# An antibody Fv at the surface of a FeoA-like domain

The starting design is a 234-residue antibody Fv modelled against a ferrous iron transporter FeoA-like domain-containing protein from Eubacteriales. All structures and binding effects described here are computed predictions, not experimental measurements.

Target sequence: MSLSDLQIGQSGVIQSISGNEKLAKRLLALGCLEGTEVKLKARSPFKDPLIITFRGFDLAIRKNDAKNIILA

Starting design: VH: QVQLVQSGAEVKKPGASVKVSCKASGYTFTNNTMHWVRQAPGQGLEWMGYIYPKSGKTKYHQNFKDRVTMTRDTSISTAYMELSRLRSDDTAVYYCARRDYLLGLNKGFGYWGQGTTVTVSS VL: DIVMSQSPSSLSASVGDRVTITCKSSQSLSPYSDDKPLLAWYQQKPGKSPKLLIYWASKLESGVPDRFSGSGSGTDFTLTISSLQPEDFATYYCQQFLRGTTFGQGTKLEIK

The two are predicted to dock like this:
């Protein structure tokens, strides 16, 4: 299961982050890494990007990048 | 230079608990998850779980989830692993290991403590 | 758990030999749209903690001699030592870190 598989309002716990280095650096800088709980807050009408939230931060993540963020 | 320094060897009787410490230096302790791995004599590496020091959140391998507690004290950059209801097959070397990242991506365990020998005997 | 199977469990070889150790995972270690398998190799000498050799299946950790190399993708991975040295006597472990973490059972390399 990856971040791209969440439904709106559903949460998951990150197990690994790979793929997009720019996104991975942003996530790491925000303390969003393995063990972090994230929640899908919204999707755009075109299902890309996904809006996730964790610890009060909202982030837009492209669907293809979200597929490389593995959840428990 | 990153260092992980563990507490000294322990000898315990069956049924007791042991608490091993891992003091981190040379990096920001709250930036990385800390993992615990044990190795019985002559055996392979067995992952036990991790703690994320910033939040205190843990994940335990199913084999240990009812006996292990991982904690930390961020004021002294120290992680702890406590294993309860010890039995003779818990005799092992216990390591802490830091999850490393490169370009933000998960990399592996680049830094390990020196290991703590725990002996459980009657 | 993703199961990691190493082969062989042990081997003896002479200084100068080319040594190959394999590791198979029960699931692909390559996330979608990424060519960096979440697989690492470690060396452990007796009485010492493990040392990271290779990450992302093929990337050599800083300070590791270039006689060590890694290859593989999907579920099949290989560690190669091109010319075995006396200091390479050790046990070698593969590790997946895609979902939690799992180690292979280890390969003990003895030098004749």
């Amino acid at each position: 299961m990856s971040l791209s598989d969440l439904q709106i309002g559903q949460s998951g716990v990150i197990q690994s982050i790979s793929g997009n280095e720019k996104l991975a650096k942003r996530l790491l800088a925000l303390g969003c890494l393995e063990g972090t709980e994230v929640k899908l807050k919204a999707r755009s009408p075109f299902k890309d990007p996904l809006i996730i939230t964790f610890r009060g931060f909202d982030l837009a993540i492209r669907k293809n990048d979200a597929k490389n963020i593995i959840l428990a | 230079q990153v260092q992980l320094v563990q507490s000294g060897a322990e000898v315990k009787k069956p049924g007791a608990s042991v608490k091993v410490s891992c003091k981190a230096s040379g990096y920001t302790f709250t930036n990385n998850t800390m993992h615990w791995v044990r190795q019985a004599p002559g055996q392979g590496l067995e992952w036990m779980g991790y703690i994320y020091p910033k939040s205190g959140k843990t994940k335990y391998h199913q084999n240990f989830k009812d006996r292990v507690t991982m904690t930390r004290d961020t004021s002294i950059s120290t992680a702890y692993m406590e294993l309860s209801r010890l039995r003779s097959d818990d005799t092992a070397v216990y390591y802490c290991a830091r999850r490393d990242y490169l370009l933000g991506l998960n990399k592996g365990f680049g830094y390990w403590g020196q290991g703590t020998t725990v002996t459980v005997s009657s | 758990d993703i199961v990691m199977s190493q082969s062989p469990s042990s081997l003896s070889a002479s200084v100068g030999d080319r040594v190959t150790i394999t590791c198979k995972s029960s699931q692909s270690l390559s996330p979608y749209s990424d060519d960096k398998p979440l697989l690492a190799w470690y060396q452990q000498k007796p009485g010492k903690s493990p040392k990271l050799l290779i990450y992302w299946a093929s990337k050599l950790e800083s300070g590791v001699p270039d006689r060590f190399s890694g290859s593989g993708s999907g579920t099949d991975f290989t560690l190669t030592i091109s010319s075995l040295q006396p200091e390479d006597f050790a046990t070698y472990y593969c590790q997946q870190f895609l979902r939690g973490t799992t180690f292979g059972q280890g390969t003990k390399l003895e030098i004749k």

Residues are numbered sequentially along each chain. Heavy-chain Thr33, His35, Tyr50, Arg99 and Asn106 gather around target Glu34. In CDR-H3, Tyr101, Leu103 and Leu105 lie along the target helix spanning Glu21 to Leu28, while the backbone of Asn106 pairs with that of target Ile17. The light chain covers target Ser16, Ser18, Gly19, Lys67, Asn68 and Ile70. Each design is made from the running best, initially this Fv, and its substitutions are carried forward only where stated.

## CDR-H3 beside the target helix

Heavy-chain Y101E is likely a large setback. Tyr101 rests against target Leu28, and the variant cannot be placed with confidence. A short, charged side chain is presumably a poor partner for leucine, and it may also repel nearby target Glu34.

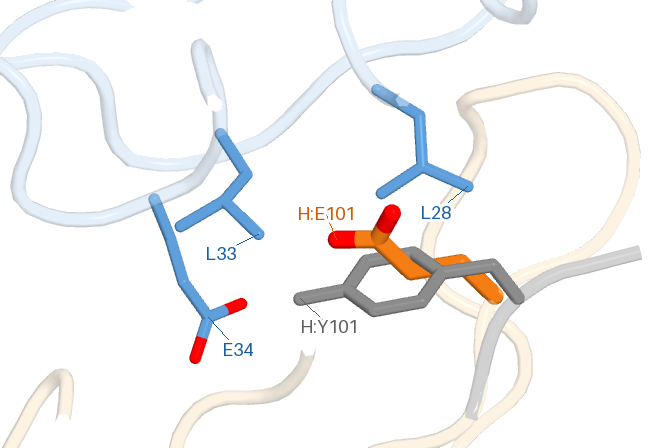
Heavy-chain Y101E laid onto the earlier pose, with the old side chain gray, the new one orange, and target Leu28, Leu33 and Glu34 blue. Each close-up shows one of several predicted models, with close polar atoms joined by dashes; a bond that most other predictions lack is treated as absent in the text.

Against the running best, heavy-chain Y52F + Y101R ranks far lower for predicted binding. The tyrosines lie on target Leu33 and Leu28 respectively, and no reliable pose emerges once they are replaced. The effects cannot be separated, but the result is consistent with position 101 disfavoring either charge.

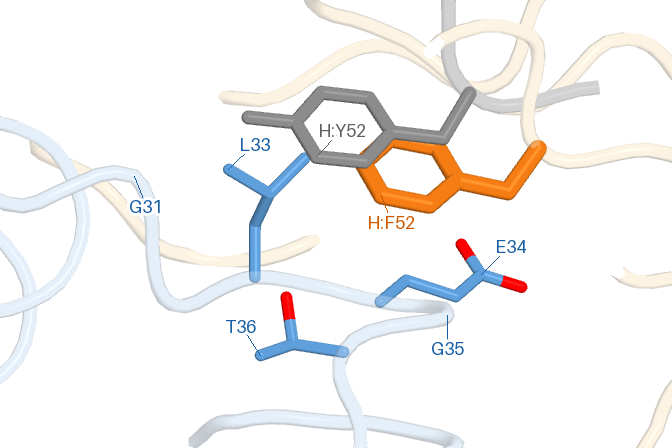
Heavy-chain Y52F beside target Leu33, Glu34 and Gly35.

The likely effect of heavy-chain Y101F + light-chain R99Y is weaker predicted binding. The original residues meet target Leu28 and Ile70 respectively, and the new pose is uncertain. Since phenylalanine keeps the ring, the cost could come from the missing hydroxyl, the rigid new light-chain side chain, or both.

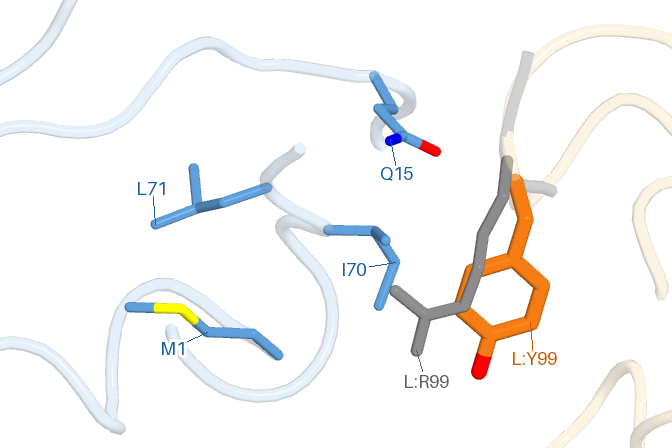
Light-chain R99Y near target Gln15, Ile70 and Leu71.

## The loops around target Ser18 and Gly19

The computed verdict on light-chain K36Q is detrimental. Lys36 only grazes target Glu21, Gln36 only grazes target Gly19, and light-chain Asp34 loses its hydrogen bond to target Ser18. Even without close contact, a positive charge near the glutamate may supply an attraction that glutamine cannot.

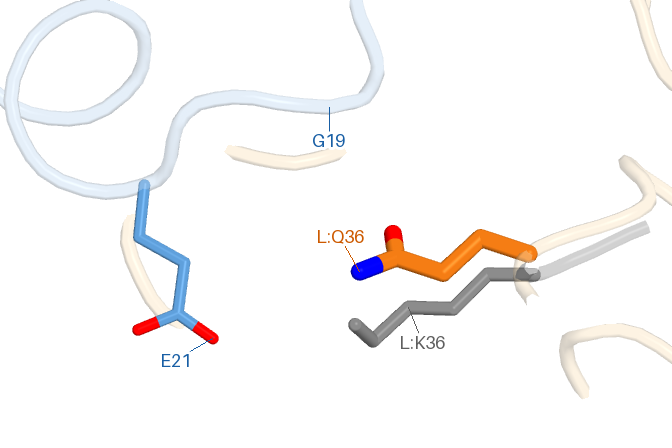
Light-chain K36Q with target Gly19 and Glu21.

Heavy-chain G104F + light-chain D34S is expected to weaken the complex. Phe104 settles against target Ala24, Lys25 and Leu28, which glycine scarcely reaches, but Ser34 gives up the aspartate's hydrogen bonds to target Ser18 and Gly19. The backbone bond between heavy-chain Asn106 and target Ile17 also disappears. The added packing apparently does not repay these losses.

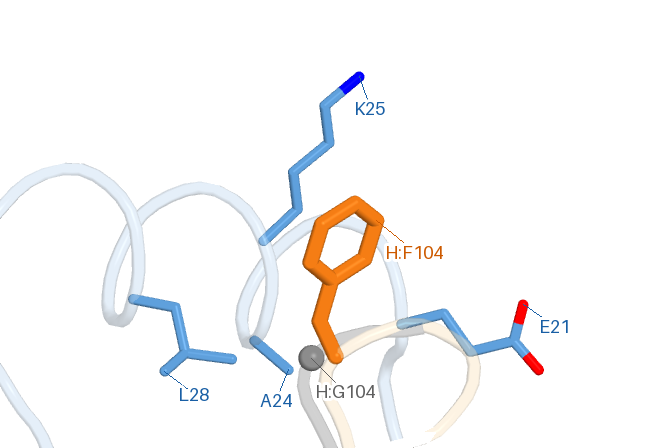
Heavy-chain G104F with target Glu21, Ala24, Lys25 and Leu28.

Light-chain F97T is likely a setback. Either residue merely brushes target Ser16, yet heavy-chain Asn106 loses its bond to target Ile17, and light-chain Asp34 its bond to target Ser18. The ring may therefore act within the antibody, supporting the loops that make contact.

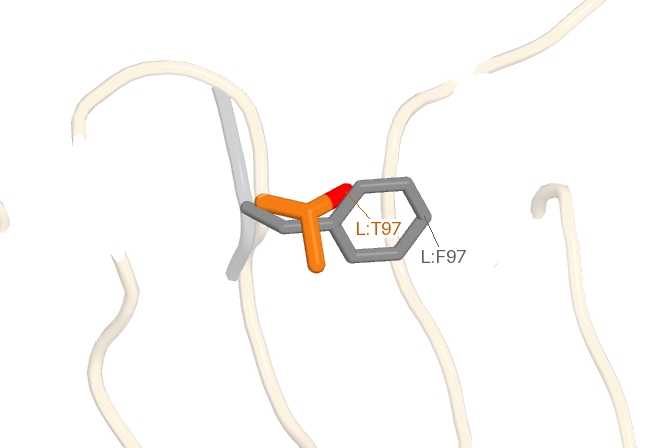
Light-chain F97T, with no target residue close enough to be drawn.

## CDR-H1 near target Glu34

Heavy-chain H35N ranks about level with the running best for predicted binding. The shorter asparagine gives up the histidine's hydrogen bond to target Glu34, but heavy-chain Tyr101 forms one, perhaps in compensation. Light-chain Asp34 also releases target Ser18 and Gly19, suggesting that those bonds are dispensable. His35 stays in place.

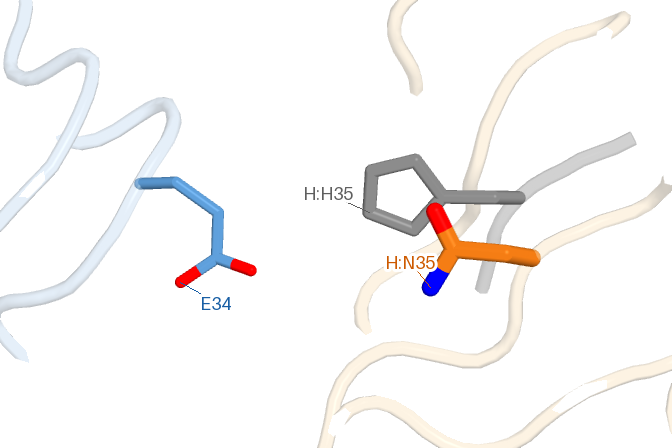
Heavy-chain H35N beside target Glu34.

The predicted effect of heavy-chain N32H is stronger binding, and this design becomes the running best. Neither residue holds a steady contact with the target, and light-chain Asp34 loses its bond to target Ser18. The contacts do not explain the gain.

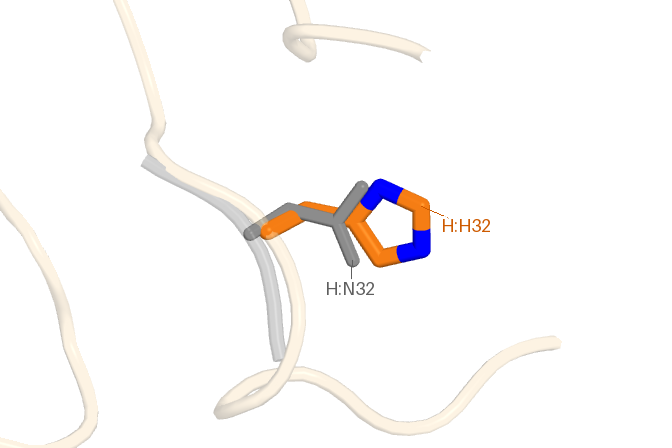
Heavy-chain N32H, with no target residue near enough to appear.

## Along target Ser16 to Ser18

For heavy-chain R99L + N106Q, the predicted verdict is strongly detrimental. Leu99 still touches target Glu34 but cannot form the arginine's salt bridge. Gln106 stays against target Ser16 and hydrogen-bonds to Ile17, although no longer backbone to backbone. Either loss could be responsible, and a new bond from heavy-chain Tyr101 to target Glu34 does not appear to compensate.

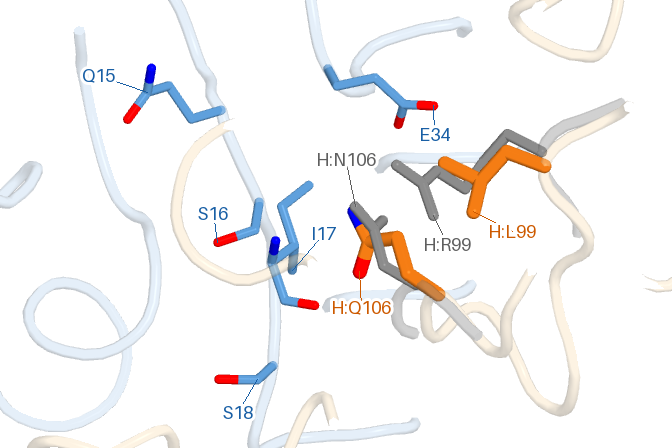
Heavy-chain R99L + N106Q with target Gln15, Ser16, Ile17, Ser18 and Glu34.

Light-chain L38T is expected to weaken the complex greatly. Leu38 sits against target Ser18, whereas the smaller threonine makes no lasting contact. Heavy-chain Leu105 also leaves target Glu21, and heavy-chain Asn106 loses its pairing with target Ile17. The leucine plausibly helps to seat CDR-H3 as well as covering the serine.

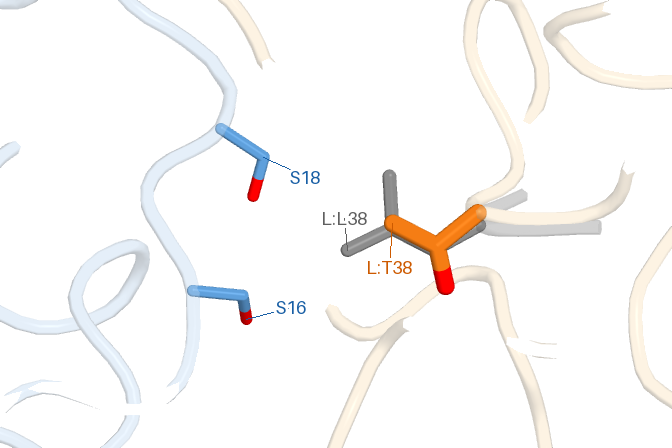
Light-chain L38T with target Ser16 and Ser18.

## The heavy-chain and light-chain flanks

Heavy-chain T33F + light-chain D34H is likely an improvement, and both substitutions are carried forward. Where Thr33 engages only target Glu34, Phe33 spreads across Ile14, Gln15, Glu34 and Ala72 and bonds to the glutamate through its own backbone. Light-chain Asp34, by now without a steady partner, gives way to a histidine that lies on target Gly19 and Asn20 and hydrogen-bonds to Asp65.

The pose shifts as well. Heavy-chain His32 now bonds to target Glu34, and heavy-chain Tyr50 moves from target Glu34 and Gly35 to Gln15. Broader coverage on both flanks may explain the gain, though neither substitution can be credited alone.

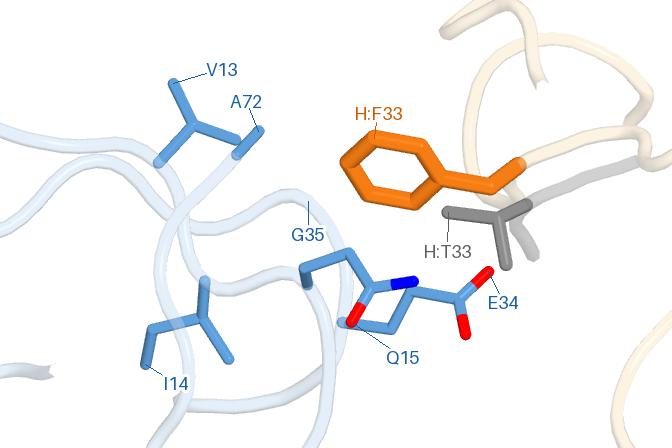
Heavy-chain T33F, with the old binder laid onto the new pose, among target Ile14, Gln15, Glu34 and Ala72.

Compared with this running best, heavy-chain R99Q + light-chain H34L ranks far lower for predicted binding. In the shifted pose, Arg99 bonds to the backbone of target Gln15 and His34 to target Asp65. The variant has no dependable pose, but glutamine has less reach than arginine and a leucine side chain cannot hydrogen-bond, so either anchor may be lost.

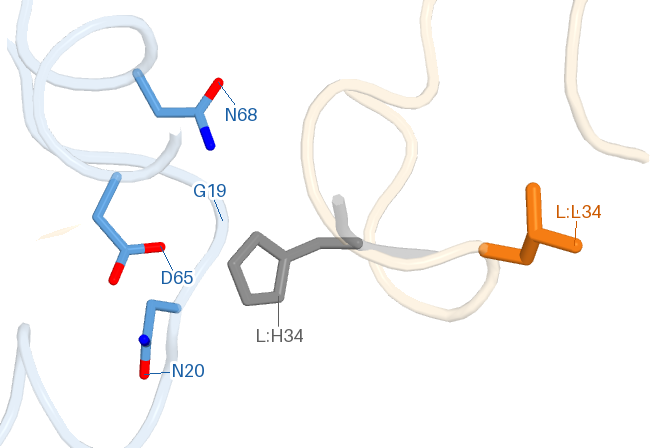
Light-chain H34L laid onto the earlier pose, with target Gly19, Asn20, Asp65 and Asn68.

The likely effect of heavy-chain Y52Q + light-chain Y32F is stronger predicted binding, and both join the running best. Tyr52 lies against target Val13 and Gly35 and bonds to the latter's backbone, while Gln52 only skims Val13 and Ala72. Light-chain Phe32 keeps the contact with target Lys67 and the backbone bond to Asn68, and adds Asn64. Heavy-chain Phe33 and Leu105 lose contact with target Ile14 and Ile17 respectively. The light-chain ring may fit better without its hydroxyl, but these mixed changes explain the result only in part.

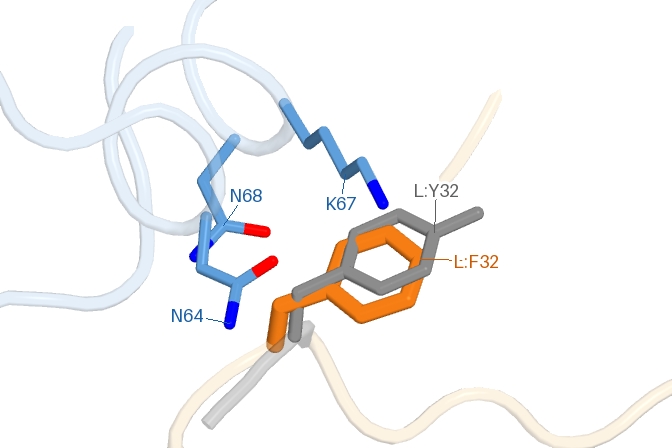
Light-chain Y32F with target Asn64, Lys67 and Asn68.

The computed verdict on heavy-chain N106P + light-chain F32D is strongly detrimental. No trustworthy pose is found. Proline lacks an amide hydrogen and constrains the backbone, which could disrupt the pairing of Asn106 with target Ile17. Aspartate removes the ring that covers target Asn64 and Lys67. Either change might be enough.

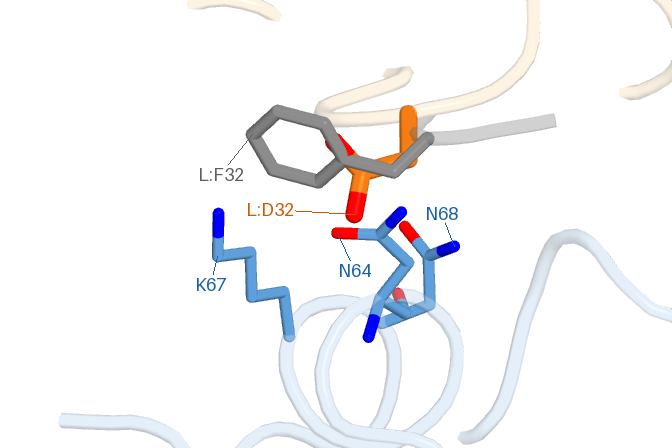
Light-chain F32D with target Asn64, Lys67 and Asn68.

## The strand surface around target Gln15

Heavy-chain Y101L is expected to weaken the complex greatly. By this stage Tyr101 lies against target Glu34 and hydrogen-bonds to it and to the backbone of Gln15. Leucine offers neither ring nor hydroxyl, and the variant's placement is uncertain. Hydrophobicity alone seems insufficient here.

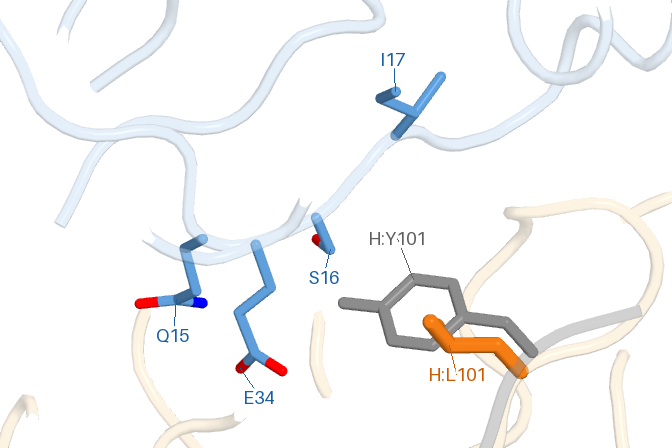
Heavy-chain Y101L with target Gln15, Ser16, Ile17 and Glu34.

Heavy-chain F33W is likely a large setback. Phe33 fits among target Val13, Gln15, Glu34 and Ala72, whereas the tryptophan variant cannot be positioned reliably. The site appears to have room for more than threonine, but perhaps not for an indole.

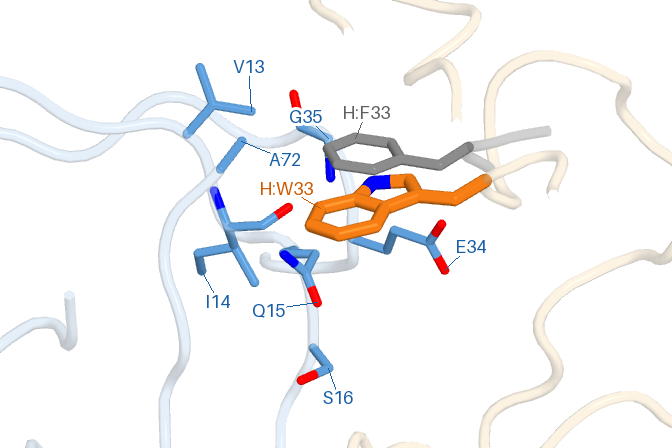
Heavy-chain F33W laid onto the earlier pose, with target Val13, Gln15, Glu34 and Ala72.

Heavy-chain Q52L ranks about equally with the running best for predicted binding and is not kept. In place of the glutamine's glancing contacts, leucine rests on target Gly35, and heavy-chain Lys57 reaches target Ala72. Heavy-chain Phe33, however, loses its backbone bond to target Glu34, so gains and losses may cancel.

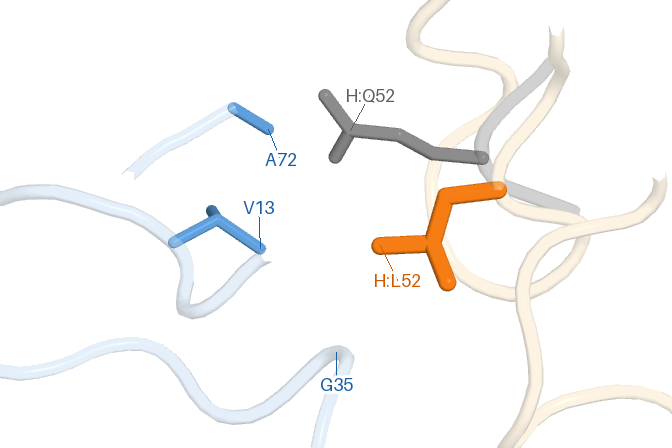
Heavy-chain Q52L with target Val13, Gly35 and Ala72.

## The interface as a whole

The best design overall carries heavy-chain N32H + T33F + Y52Q and light-chain Y32F + D34H. It ranks far above the starting design for predicted binding, and its interface is modelled with confidence.

Final design: VH: QVQLVQSGAEVKKPGASVKVSCKASGYTFTNHFMHWVRQAPGQGLEWMGYIQPKSGKTKYHQNFKDRVTMTRDTSISTAYMELSRLRSDDTAVYYCARRDYLLGLNKGFGYWGQGTTVTVSS VL: DIVMSQSPSSLSASVGDRVTITCKSSQSLSPFSHDKPLLAWYQQKPGKSPKLLIYWASKLESGVPDRFSGSGSGTDFTLTISSLQPEDFATYYCQQFLRGTTFGQGTKLEIK

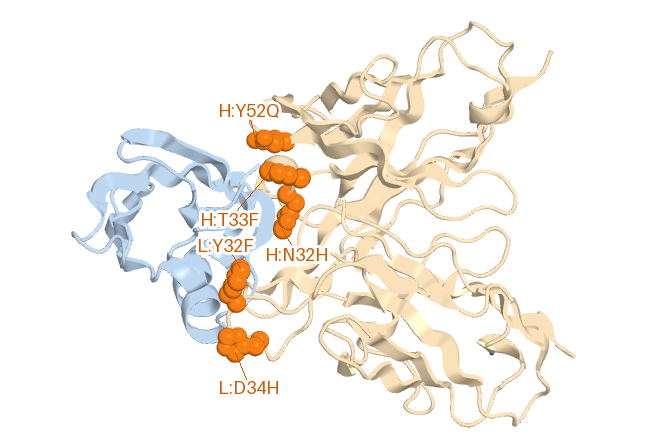
The final complex, with the target pale blue, the binder pale orange, and side chains that differ from the start as orange spheres.

The predictions favor a binder that surrounds target Gln15 and Glu34 with close-fitting rings and hydrogen-bond donors. On the heavy chain, this means phenylalanine at 33 and tyrosine at 101, supported by His32, Tyr50 and Arg99. They also favor keeping the backbone of heavy-chain Asn106 paired with target Ile17, and heavy-chain Leu103 and Leu105 against the adjoining helix. Heavy-chain positions 35 and 52 appear more permissive.

On the light chain, the predictions favor phenylalanine at 32 against target Asn64 and Lys67, and lysine at 36, which forms a salt bridge with target Glu21 in the final model. Bulky hydrophobic residues at 38 and 97 seem to support CDR-H3. Histidine at 34 is retained, although its earlier contacts are not evident in the final model.

The changes to avoid, by these predictions, are charged or aliphatic residues at heavy-chain 101, an oversized ring at heavy-chain 33, and small polar replacements at light-chain 38 or 97. Replacing heavy-chain Arg99 or Asn106 also looks costly, though each is changed only alongside another substitution.